# Engineering an antibody Fv against a bacterial DUF4437 domain-containing protein

The target was a bacterial DUF4437 domain-containing protein.

Target sequence: MSAKTLLVAATTLVLSPCLAAEPLAGNRYVPADKLPWYKEAPDLPVQLAPLWGDRAKGEGGTLLRTPGGFDSGLHNHTADYWAVVIEGEWRHWVPSTGEGKGVVLKPGAHWTQIKDQWHQDACVSKIPCTIFLFNRDPYVTHFPK

Starting Fv, numbered sequentially along each chain: VH: QVQLQESGPGLVKPSETLSLTCTVSGFEVIRYYLHWVRQAPGKGLEWLGVIYPYGETYYNTPFTSRLTISVDTSKNQFSLKLSSVTAADTAVYYCARNRFNVLDHWGQGTLVTVSS VL: EIVLTQSPDFQSVTPKEKVTITCRASQSVSTFLHWYQQKPDQSPKLLIKHISILQSGIPSRFSGSGSGTDFTLTINSLEAEDAATYYCQQESFESATFGQGTKLEIK

The predicted pose of the binder on its target:
């Protein structure tokens, strides 16, 4: 008995790759001085340069740049992220658990952050920090009330 | 509305401990950096220290041996204790909230006089 | 420690005129230099954050500029209500420093 004969039409939406990243159409090369930097918000001293994707809507790779001494305060994100320090010295920590406390991340260092967990970030070098950030799912930042 | 209000004794005897509380509304103390700043009569502003989310503290160097800043999440308050006070500690004491590396909201201040 | 030195200490000014107050740092300061206004018997109020960003509710006659060690607060077309003491402040990770203040009086 093939119950899937009538139910297969109802499952065609499951075969859609809409949650998967699109294949690249070709190679791209962007010199550092041509990166499309913009401010995330008027009063937040953070700049972003999308490398691929729209991180608010799905998978993306993004550069994030802050002044030296920047301190994010407590915040979270709706998606997991993977990150690498490109320039400067960075701290990332989870105050509620103590994870990452005391660690200074230098260029080339990597960390991850799970979604919805409150955490903090700081640029602890005097020079600006640049971070590469990768997300798979829609990425939205929330600050405390 | 974000609001901060200092409270505590207005008079403290020399060698005793000055103790102040900042009661806040419109935000949770555990989630912000919170500062104490003071101003001696006729003088400028002097930064005392900061408490981070979940309780880590940093103090201005002259005060490291005498100053304690703490938080009480159940009352939505944070506090200052300054031990071994002298007349030089007479000042208006302010609490303030930090957001994105700036003190964006301040309490009204409370005068503490150190006198016998 | 970073020392902030303001100039002038005091200035008597006429309404409608432009006023410039300077803040010089003993070392280079990042973006986190701010200006506060304190009226007599009041707490300080944030005017300008991150060198040049006007705080919500502050009149557009206030502006800030500068970089490195030299920073400026400008008041275009001064108003009588602007009589106050103005402080610059820098914030670094784990510490903060205030300038000594600049008192403005209106004639």
């Amino acid at each position: 008995m093939s119950a899937k004969t009538l139910l297969v039409a109802a499952t065609t939406l499951v075969l859609s790759p809409c949650l998967a990243a699109e294949p690249l159409a070709g190679n791209r090369y962007v010199p550092a001085d041509k990166l499309p930097w913009y401010k995330e918000a008027p009063d937040l001293p953070v700049q972003l340069a999308p490398l691929w994707g729209d991180r608010a809507k799905g998978e993306g790779g993004t550069l994030l740049r802050t002044p030296g001494g920047f301190d994010s305060g407590l915040h979270n994100h709706t998606a997991d992220y993977w990150a690498v320090v490109i320039e400067g010295e960075w701290r990332h920590w989870v105050p509620s658990t103590g994870e990452g406390k005391g660690v200074v991340l230098k260029p080339g260092a990597h960390w991850t952050q799970i979604k919805d967990q409150w955490h903090q970030d700081a640029c602890v070098s005097k020079i600006p920090c640049t971070i590469f950030l990768f997300n798979r799912d829609p990425y939205v930042t929330h600050f405390p009330k | 509305q974000v609001q901060l209000q200092e409270s505590g004794p207005g008079l403290v005897k020399p060698s005793e401990t000055l103790s102040l509380t900042c009661t806040v509304s419109g935000f949770e103390v555990i989630r912000y950096y919170l500062h104490w700043v003071r101003q001696a009569p006729g003088k400028g502003l002097e930064w005392l220290g900061v408490i981070y989310p979940y309780g880590e503290t940093y103090y201005n160097t002259p005060f490291t041996s005498r100053l304690t800043i703490s938080v009480d999440t159940s009352k939505n308050q944070f506090s200052l204790k300054l031990s071994s006070v002298t007349a030089a500690d007479t000042a208006v004491y302010y609490c303030a909230r930090n957001r994105f590396n700036v003190l964006d909201h301040w309490g009204q201040g409370t005068l503490v006089t150190v006198s016998s | 420690e970073i020392v902030l030195t303001q100039s002038p200490d005091f200035q008597s000014v006429t309404p409608k005129e432009k006023v410039t107050i300077t803040c010089r740092a003993s070392q280079s300061v990042s973006t986190f230099l701010h200006w506060y206004q304190q009226k007599p018997d009041q707490s300080p109020k944030l005017l300008i954050k991150h060198i040049s960003i006007l705080q919500s509710g502050i009149p557009s006659r206030f502006s800030g500029s500068g970089s490195g060690t030299d920073f400026t607060l400008t008041i275009n077309s001064l108003e009588a209500e602007d009589a106050a003491t103005y402080y610059c402040q820098q914030e670094s990770f784990e510490s903060a420093t205030f300038g000594q203040g600049t008192k403005l009086e209106i004639k």

All structures and outcomes here were computed rather than measured, and real binding may differ.

## The interface rim and the CDR2 loops

In step 1, with heavy-chain Phe27Ser and Glu56Arg in place, the target was predicted to be engaged far worse than by the starting design. Phe27 had only grazed target Lys145, and Glu56 target Lys101. The variant could not be placed reliably on the target, so the cause was uncertain. Serine may have deprived CDR-H1 of aromatic support, or arginine may have been repelled by the nearby lysine. Neither was kept.

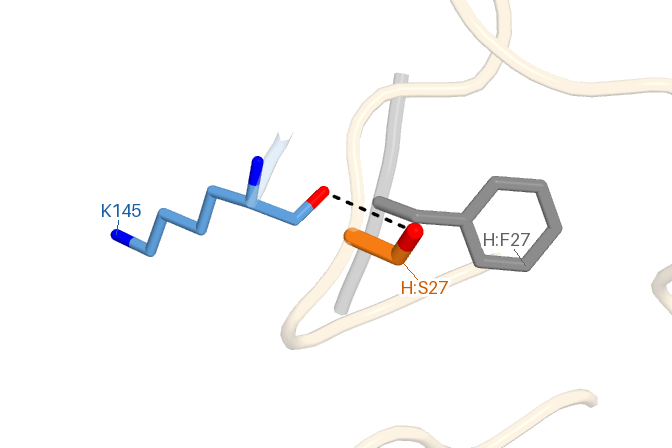
Heavy-chain Phe27Ser beside target Lys145, with the old side chain in gray, the new one in orange and the target in blue. These views use one predicted model apiece and draw its polar contacts as dashes; the text counts only contacts that most of the models share.

Step 2 paired heavy-chain Pro53Ser with light-chain Ile53Gln, which increased the predicted affinity. The proline had rested against target Gln120, whereas the serine lay against target Leu74. The isoleucine had merely brushed target Lys39 and Pro42, but glutamine hydrogen-bonded to the Pro42 backbone and to target Asp43. An amide plausibly suited this polar edge better than a hydrocarbon, although neither substitution was tested alone. Heavy-chain Tyr33 also gained contact with target Gly73. Both substitutions were carried forward.

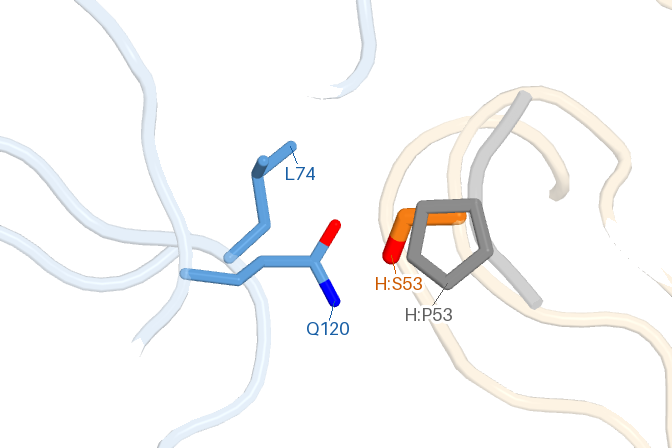
Heavy-chain Pro53Ser with target Leu74 and Gln120.

## CDR-H1 and the target's C-terminal segment

Step 3 swapped in heavy-chain Arg31Leu, Tyr32Phe and Ser53Pro, and the Fv ended up a weaker predicted binder. Arg31 had lain against target Leu74, Trp118 and Pro144, and the shorter leucine no longer reached the tryptophan. Phe32 preserved the ring's packing against target Pro144 and Lys145 but, lacking a hydroxyl, lost the hydrogen bonds to their backbone. Pro53 added target Gln120 to the Leu74 contact, apparently too little to compensate. The variant was dropped.

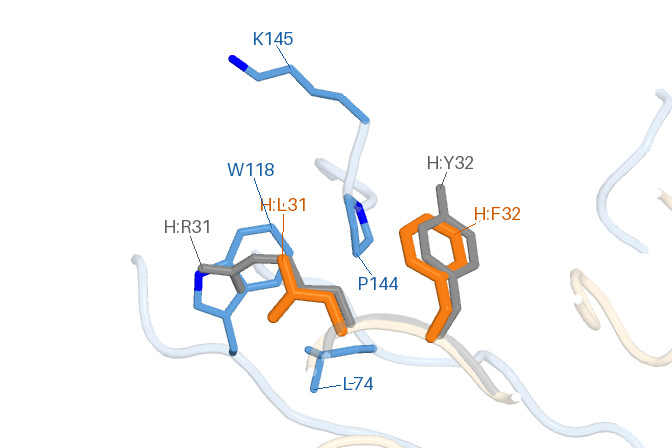
Heavy-chain Arg31Leu and Tyr32Phe with target Leu74, Trp118, Pro144 and Lys145.

The step 4 variant, carrying heavy-chain Arg31Tyr and Phe100Val with light-chain Gln53Thr, was modelled as a weaker binder than the best design so far. Tyrosine, like leucine, failed to retain target Trp118. Phe100 in CDR-H3 had spanned target Asp43, Leu44, Pro45 and Phe143, while the smaller valine reached only Leu44 and Pro45. Threonine gave up glutamine's hydrogen bonds and made no lasting contact. Any of these losses could have mattered, and the substitutions were discarded.

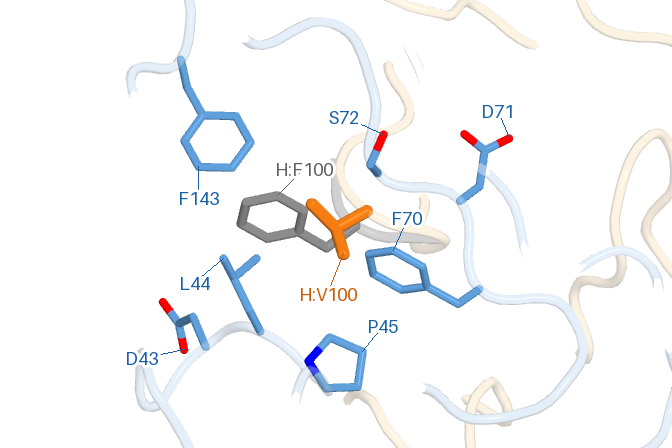
Heavy-chain Phe100Val among target residues including Asp43, Leu44, Pro45 and Phe143.

In step 5, heavy-chain Arg31Leu and Tyr58Phe weakened the computed affinity and were not retained. Neither ring at position 58 touched the target consistently, while leucine again lost target Trp118. Position 31 was therefore the likelier cause. Arginine combines a long aliphatic stem with a flat, charged tip that can sit favorably against aromatic rings, which may explain its fit here.

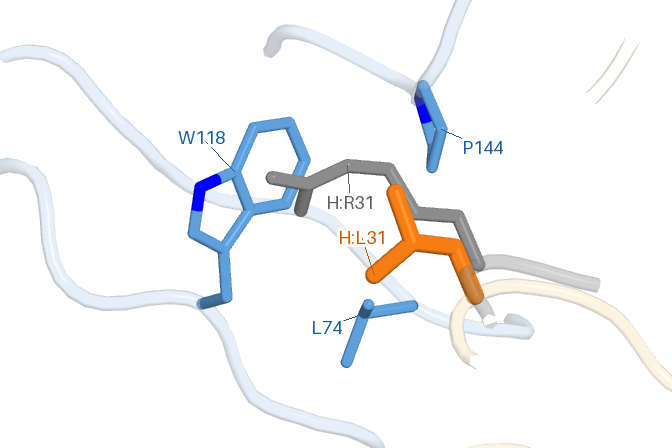
Heavy-chain Arg31Leu with target Leu74, Trp118 and Pro144.

Applied to the best design so far in step 6, heavy-chain Tyr32Gly and Glu56Lys were predicted to disfavor binding strongly. No dependable complex emerged, leaving only the old contacts as evidence. Glycine could supply neither the ring nor the hydroxyl that had held target Pro144 and Lys145. Lysine, like arginine in step 1, may have brought an unwelcome positive charge near target Lys101. Both were set aside.

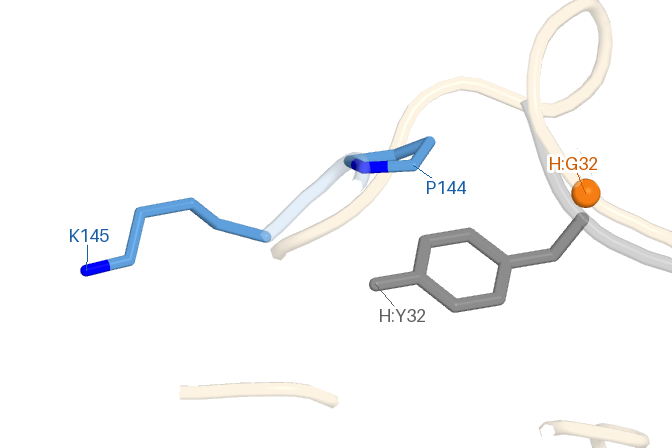
Heavy-chain Tyr32Gly with target Pro144 and Lys145.

## CDR-L1 and the target's proline- and glycine-bearing loops

In step 7, with light-chain Ser30Gly and Phe32Asn in place, the target was expected to be engaged far worse than by the best design so far. Glycine lost serine's hydrogen bond to the backbone of target Gly68. Phe32 had covered target Pro45, Pro67, Gly69 and Phe70, whereas asparagine offered only a hydrogen bond to the Gly69 backbone. Heavy-chain Phe100 also lost contact with target Pro45. A polar bond was probably poor compensation for uncovering this largely nonpolar patch, and the pair was rejected.

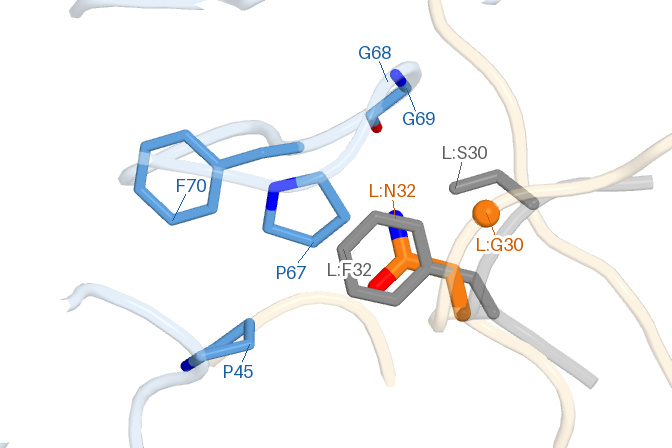
Light-chain Phe32Asn and Ser30Gly with target Pro45, Pro67, Gly68, Gly69 and Phe70.

Step 8 combined heavy-chain Tyr32Leu and Tyr54Pro with light-chain Phe32Ile, which greatly decreased the predicted affinity. Each removed an aromatic ring from the interface: Tyr32 from target Pro144 and Lys145, Tyr54 from target Leu74, Pro95 and Ser96, and Phe32 from the patch around target Pro67. The variant had no trustworthy binding orientation and was dropped. Because all the replacements were nonpolar, the result suggested that hydrophobicity alone was insufficient at one or more sites, though proline may also have distorted CDR-H2.

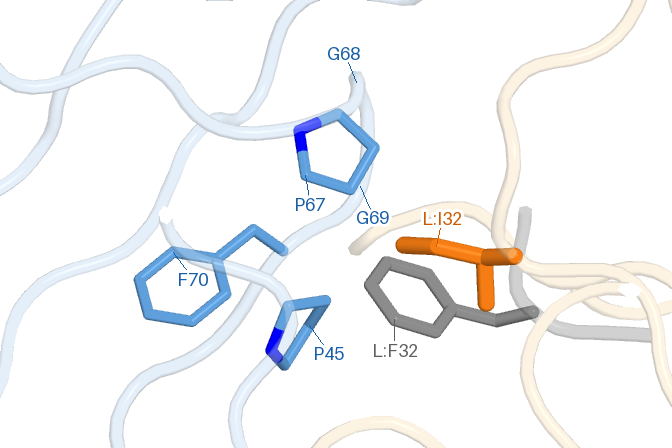
Light-chain Phe32Ile with target Pro45, Pro67, Gly68, Gly69 and Phe70.

Step 9 swapped in heavy-chain Arg31Leu with light-chain Phe32Ser and Glu94Trp, and the Fv ended up a far weaker predicted binder. Its contacts could not be assigned with confidence. Leucine had previously cost the contact with target Trp118, and serine was presumably too small to cover the phenylalanine's patch. Glu94 had only skimmed target Arg91, so the effect of a bulky tryptophan there remained unclear. None was carried forward.

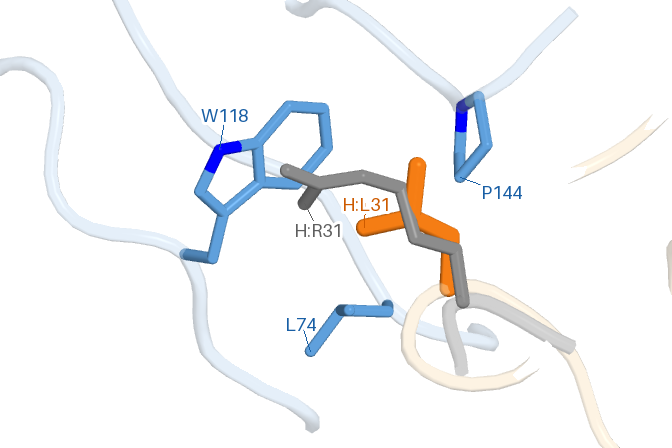
Heavy-chain Arg31Leu beside target Leu74, Trp118 and Pro144.

The step 10 variant, with heavy-chain Ser53Pro and light-chain Ser30Gly and Gln53Thr, was computed to be a weaker binder than the best design so far. Proline exchanged the packing against target Leu74 for glancing contacts with target Pro95 and Gln120. Glycine lost the hydrogen bond to target Gly68, and threonine those to target Pro42 and Asp43. Light-chain Gln27 also lost its bond to target Lys126. This thinning of light-chain hydrogen bonds plausibly explained the decline, and the step 2 design stood.

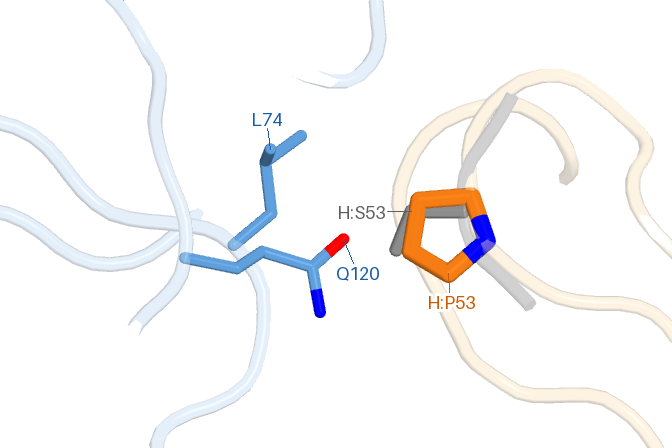
Heavy-chain Ser53Pro with target Leu74 and Gln120.

## The CDR3 loops and the surface around target Asp71

In step 11, heavy-chain Phe100Arg with light-chain Gln27Asp and Phe93Glu sharply weakened the predicted affinity. Phe100 had nestled against target Asp43, Leu44, Pro45 and Phe143, Gln27 had bonded to target Lys126, and Phe93 had rested on target Val124. No reliable arrangement was found for the variant, which was discarded. Burying charges against nonpolar side chains is costly, and that cost may have outweighed any attraction to nearby opposite charges.

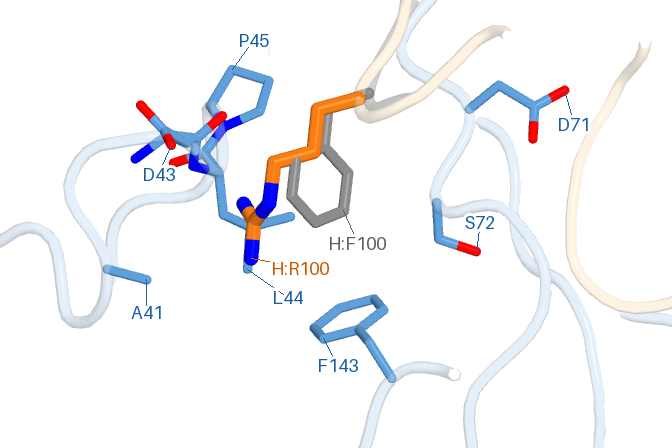
Heavy-chain Phe100Arg, laid onto the earlier design's pose, with target residues including Asp43, Leu44, Pro45 and Phe143.

Applied to the best design so far in step 12, heavy-chain Tyr33Asp and Ser53Pro were predicted to disfavor binding. Tyr33 had hydrogen-bonded to target Asp71 and Gln120 and packed against both, as well as Gly73. Aspartate kept the Gln120 bond but set its negative charge close to that of Asp71, while proline maintained contact with target Leu74. Heavy-chain Glu56 gained a salt bridge to target Arg91, and light-chain Phe93 a backbone-to-backbone hydrogen bond with target Gly69. Repulsion apparently outweighed these gains, and the pair was not kept.

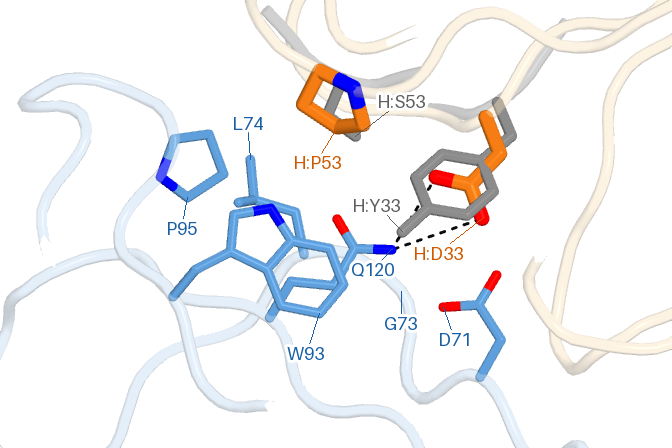
Heavy-chain Tyr33Asp and Ser53Pro with target residues including Asp71, Gly73, Leu74 and Gln120.

In step 13, with heavy-chain Tyr33Asn and Ser53Pro in place, the target was predicted to be engaged better than by the best design so far. Asparagine gave up tyrosine's packing but retained hydrogen bonds to target Asp71 and Gln120, and proline lay against target Gln120 as well as Leu74. Heavy-chain Tyr52 newly bonded to target Asp71 and packed against it and Trp93.

This variant differed from that of step 12 only at heavy-chain position 33, which isolated the advantage of asparagine over aspartate. The likely reason was that a neutral amide can donate a hydrogen bond to a carboxylate without repelling it. The gain over the step 2 design, however, belonged to the pair, and both substitutions were carried forward.

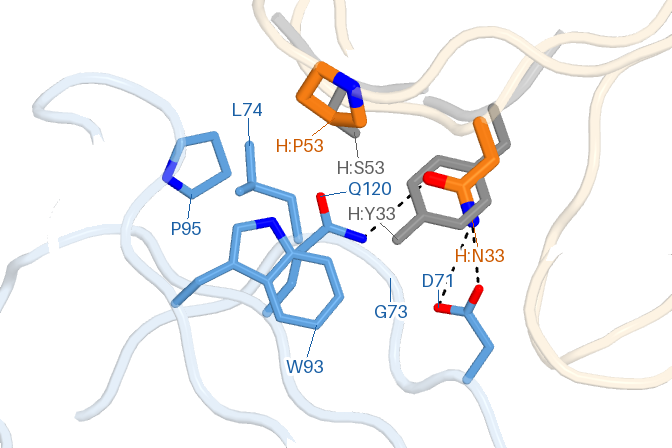
Heavy-chain Tyr33Asn and Ser53Pro with target residues including Asp71, Leu74, Trp93 and Gln120.

Step 14 combined heavy-chain Tyr52Leu and Tyr58Phe with light-chain Gln27Ser, which increased the predicted affinity. Leu52 lost tyrosine's hold on target Asp71 and only brushed target Trp93 and Gln120. Phe58 and Ser27 traded hydrogen bonds for faint contacts with target Arg91 and Lys126, respectively. Heavy-chain Glu56 gained packing against target Lys101, but the contacts, mostly losses, did not explain the improvement. All three substitutions were kept.

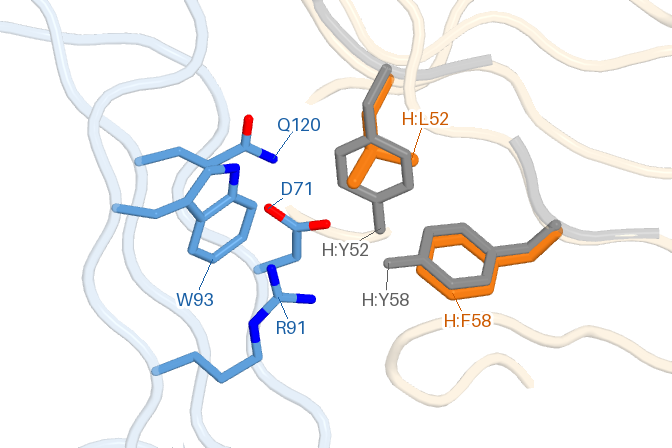
Heavy-chain Tyr52Leu and Tyr58Phe with target Asp71, Arg91, Trp93 and Gln120.

## The whole interface

The step 14 design was the best overall, with a confidently modelled interface and far better predicted binding than the start. It carried heavy-chain Tyr33Asn, Tyr52Leu and Tyr58Phe and light-chain Gln27Ser and Ile53Gln, while heavy-chain position 53 had returned to proline.

Final sequence: VH: QVQLQESGPGLVKPSETLSLTCTVSGFEVIRYNLHWVRQAPGKGLEWLGVILPYGETFYNTPFTSRLTISVDTSKNQFSLKLSSVTAADTAVYYCARNRFNVLDHWGQGTLVTVSS VL: EIVLTQSPDFQSVTPKEKVTITCRASSSVSTFLHWYQQKPDQSPKLLIKHISQLQSGIPSRFSGSGSGTDFTLTINSLEAEDAATYYCQQESFESATFGQGTKLEIK

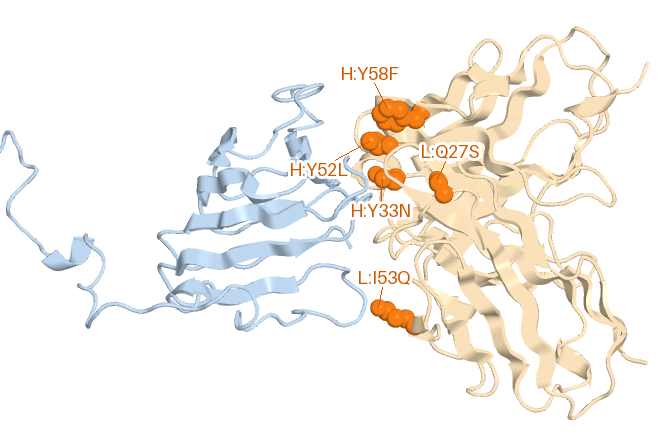
The final complex, with the target in pale blue, the binder in pale orange and side chains that differ from the start as orange spheres.

The predictions favored aromatic side chains on the target's nonpolar patches: light-chain Phe32 over target Pro45, Pro67 and Phe70, heavy-chain Phe100 against target Leu44 and Phe143, heavy-chain Tyr54 on target Pro95, and light-chain Phe93 against target Trp93 and Val124. They also favored the long heavy-chain Arg31, which reached target Trp118.

The preferred polar groups were a neutral amide at heavy-chain position 33, facing target Asp71 and Gln120, and the hydroxyls of heavy-chain Tyr32 and light-chain Ser30, which bonded to target backbone. Heavy-chain Glu56 ended in a salt bridge with target Arg91. Light-chain Gln53 arrived with an improvement, although its hydrogen bonds were not among the final contacts.

The predictions disfavored an acid beside target Asp71, along with variants that put a positive charge at heavy-chain position 56, replaced heavy-chain Arg31, or removed the ring from heavy-chain position 100 or position 32 of either chain. Because substitutions came in groups, most of these preferences remained inferences about individual residues.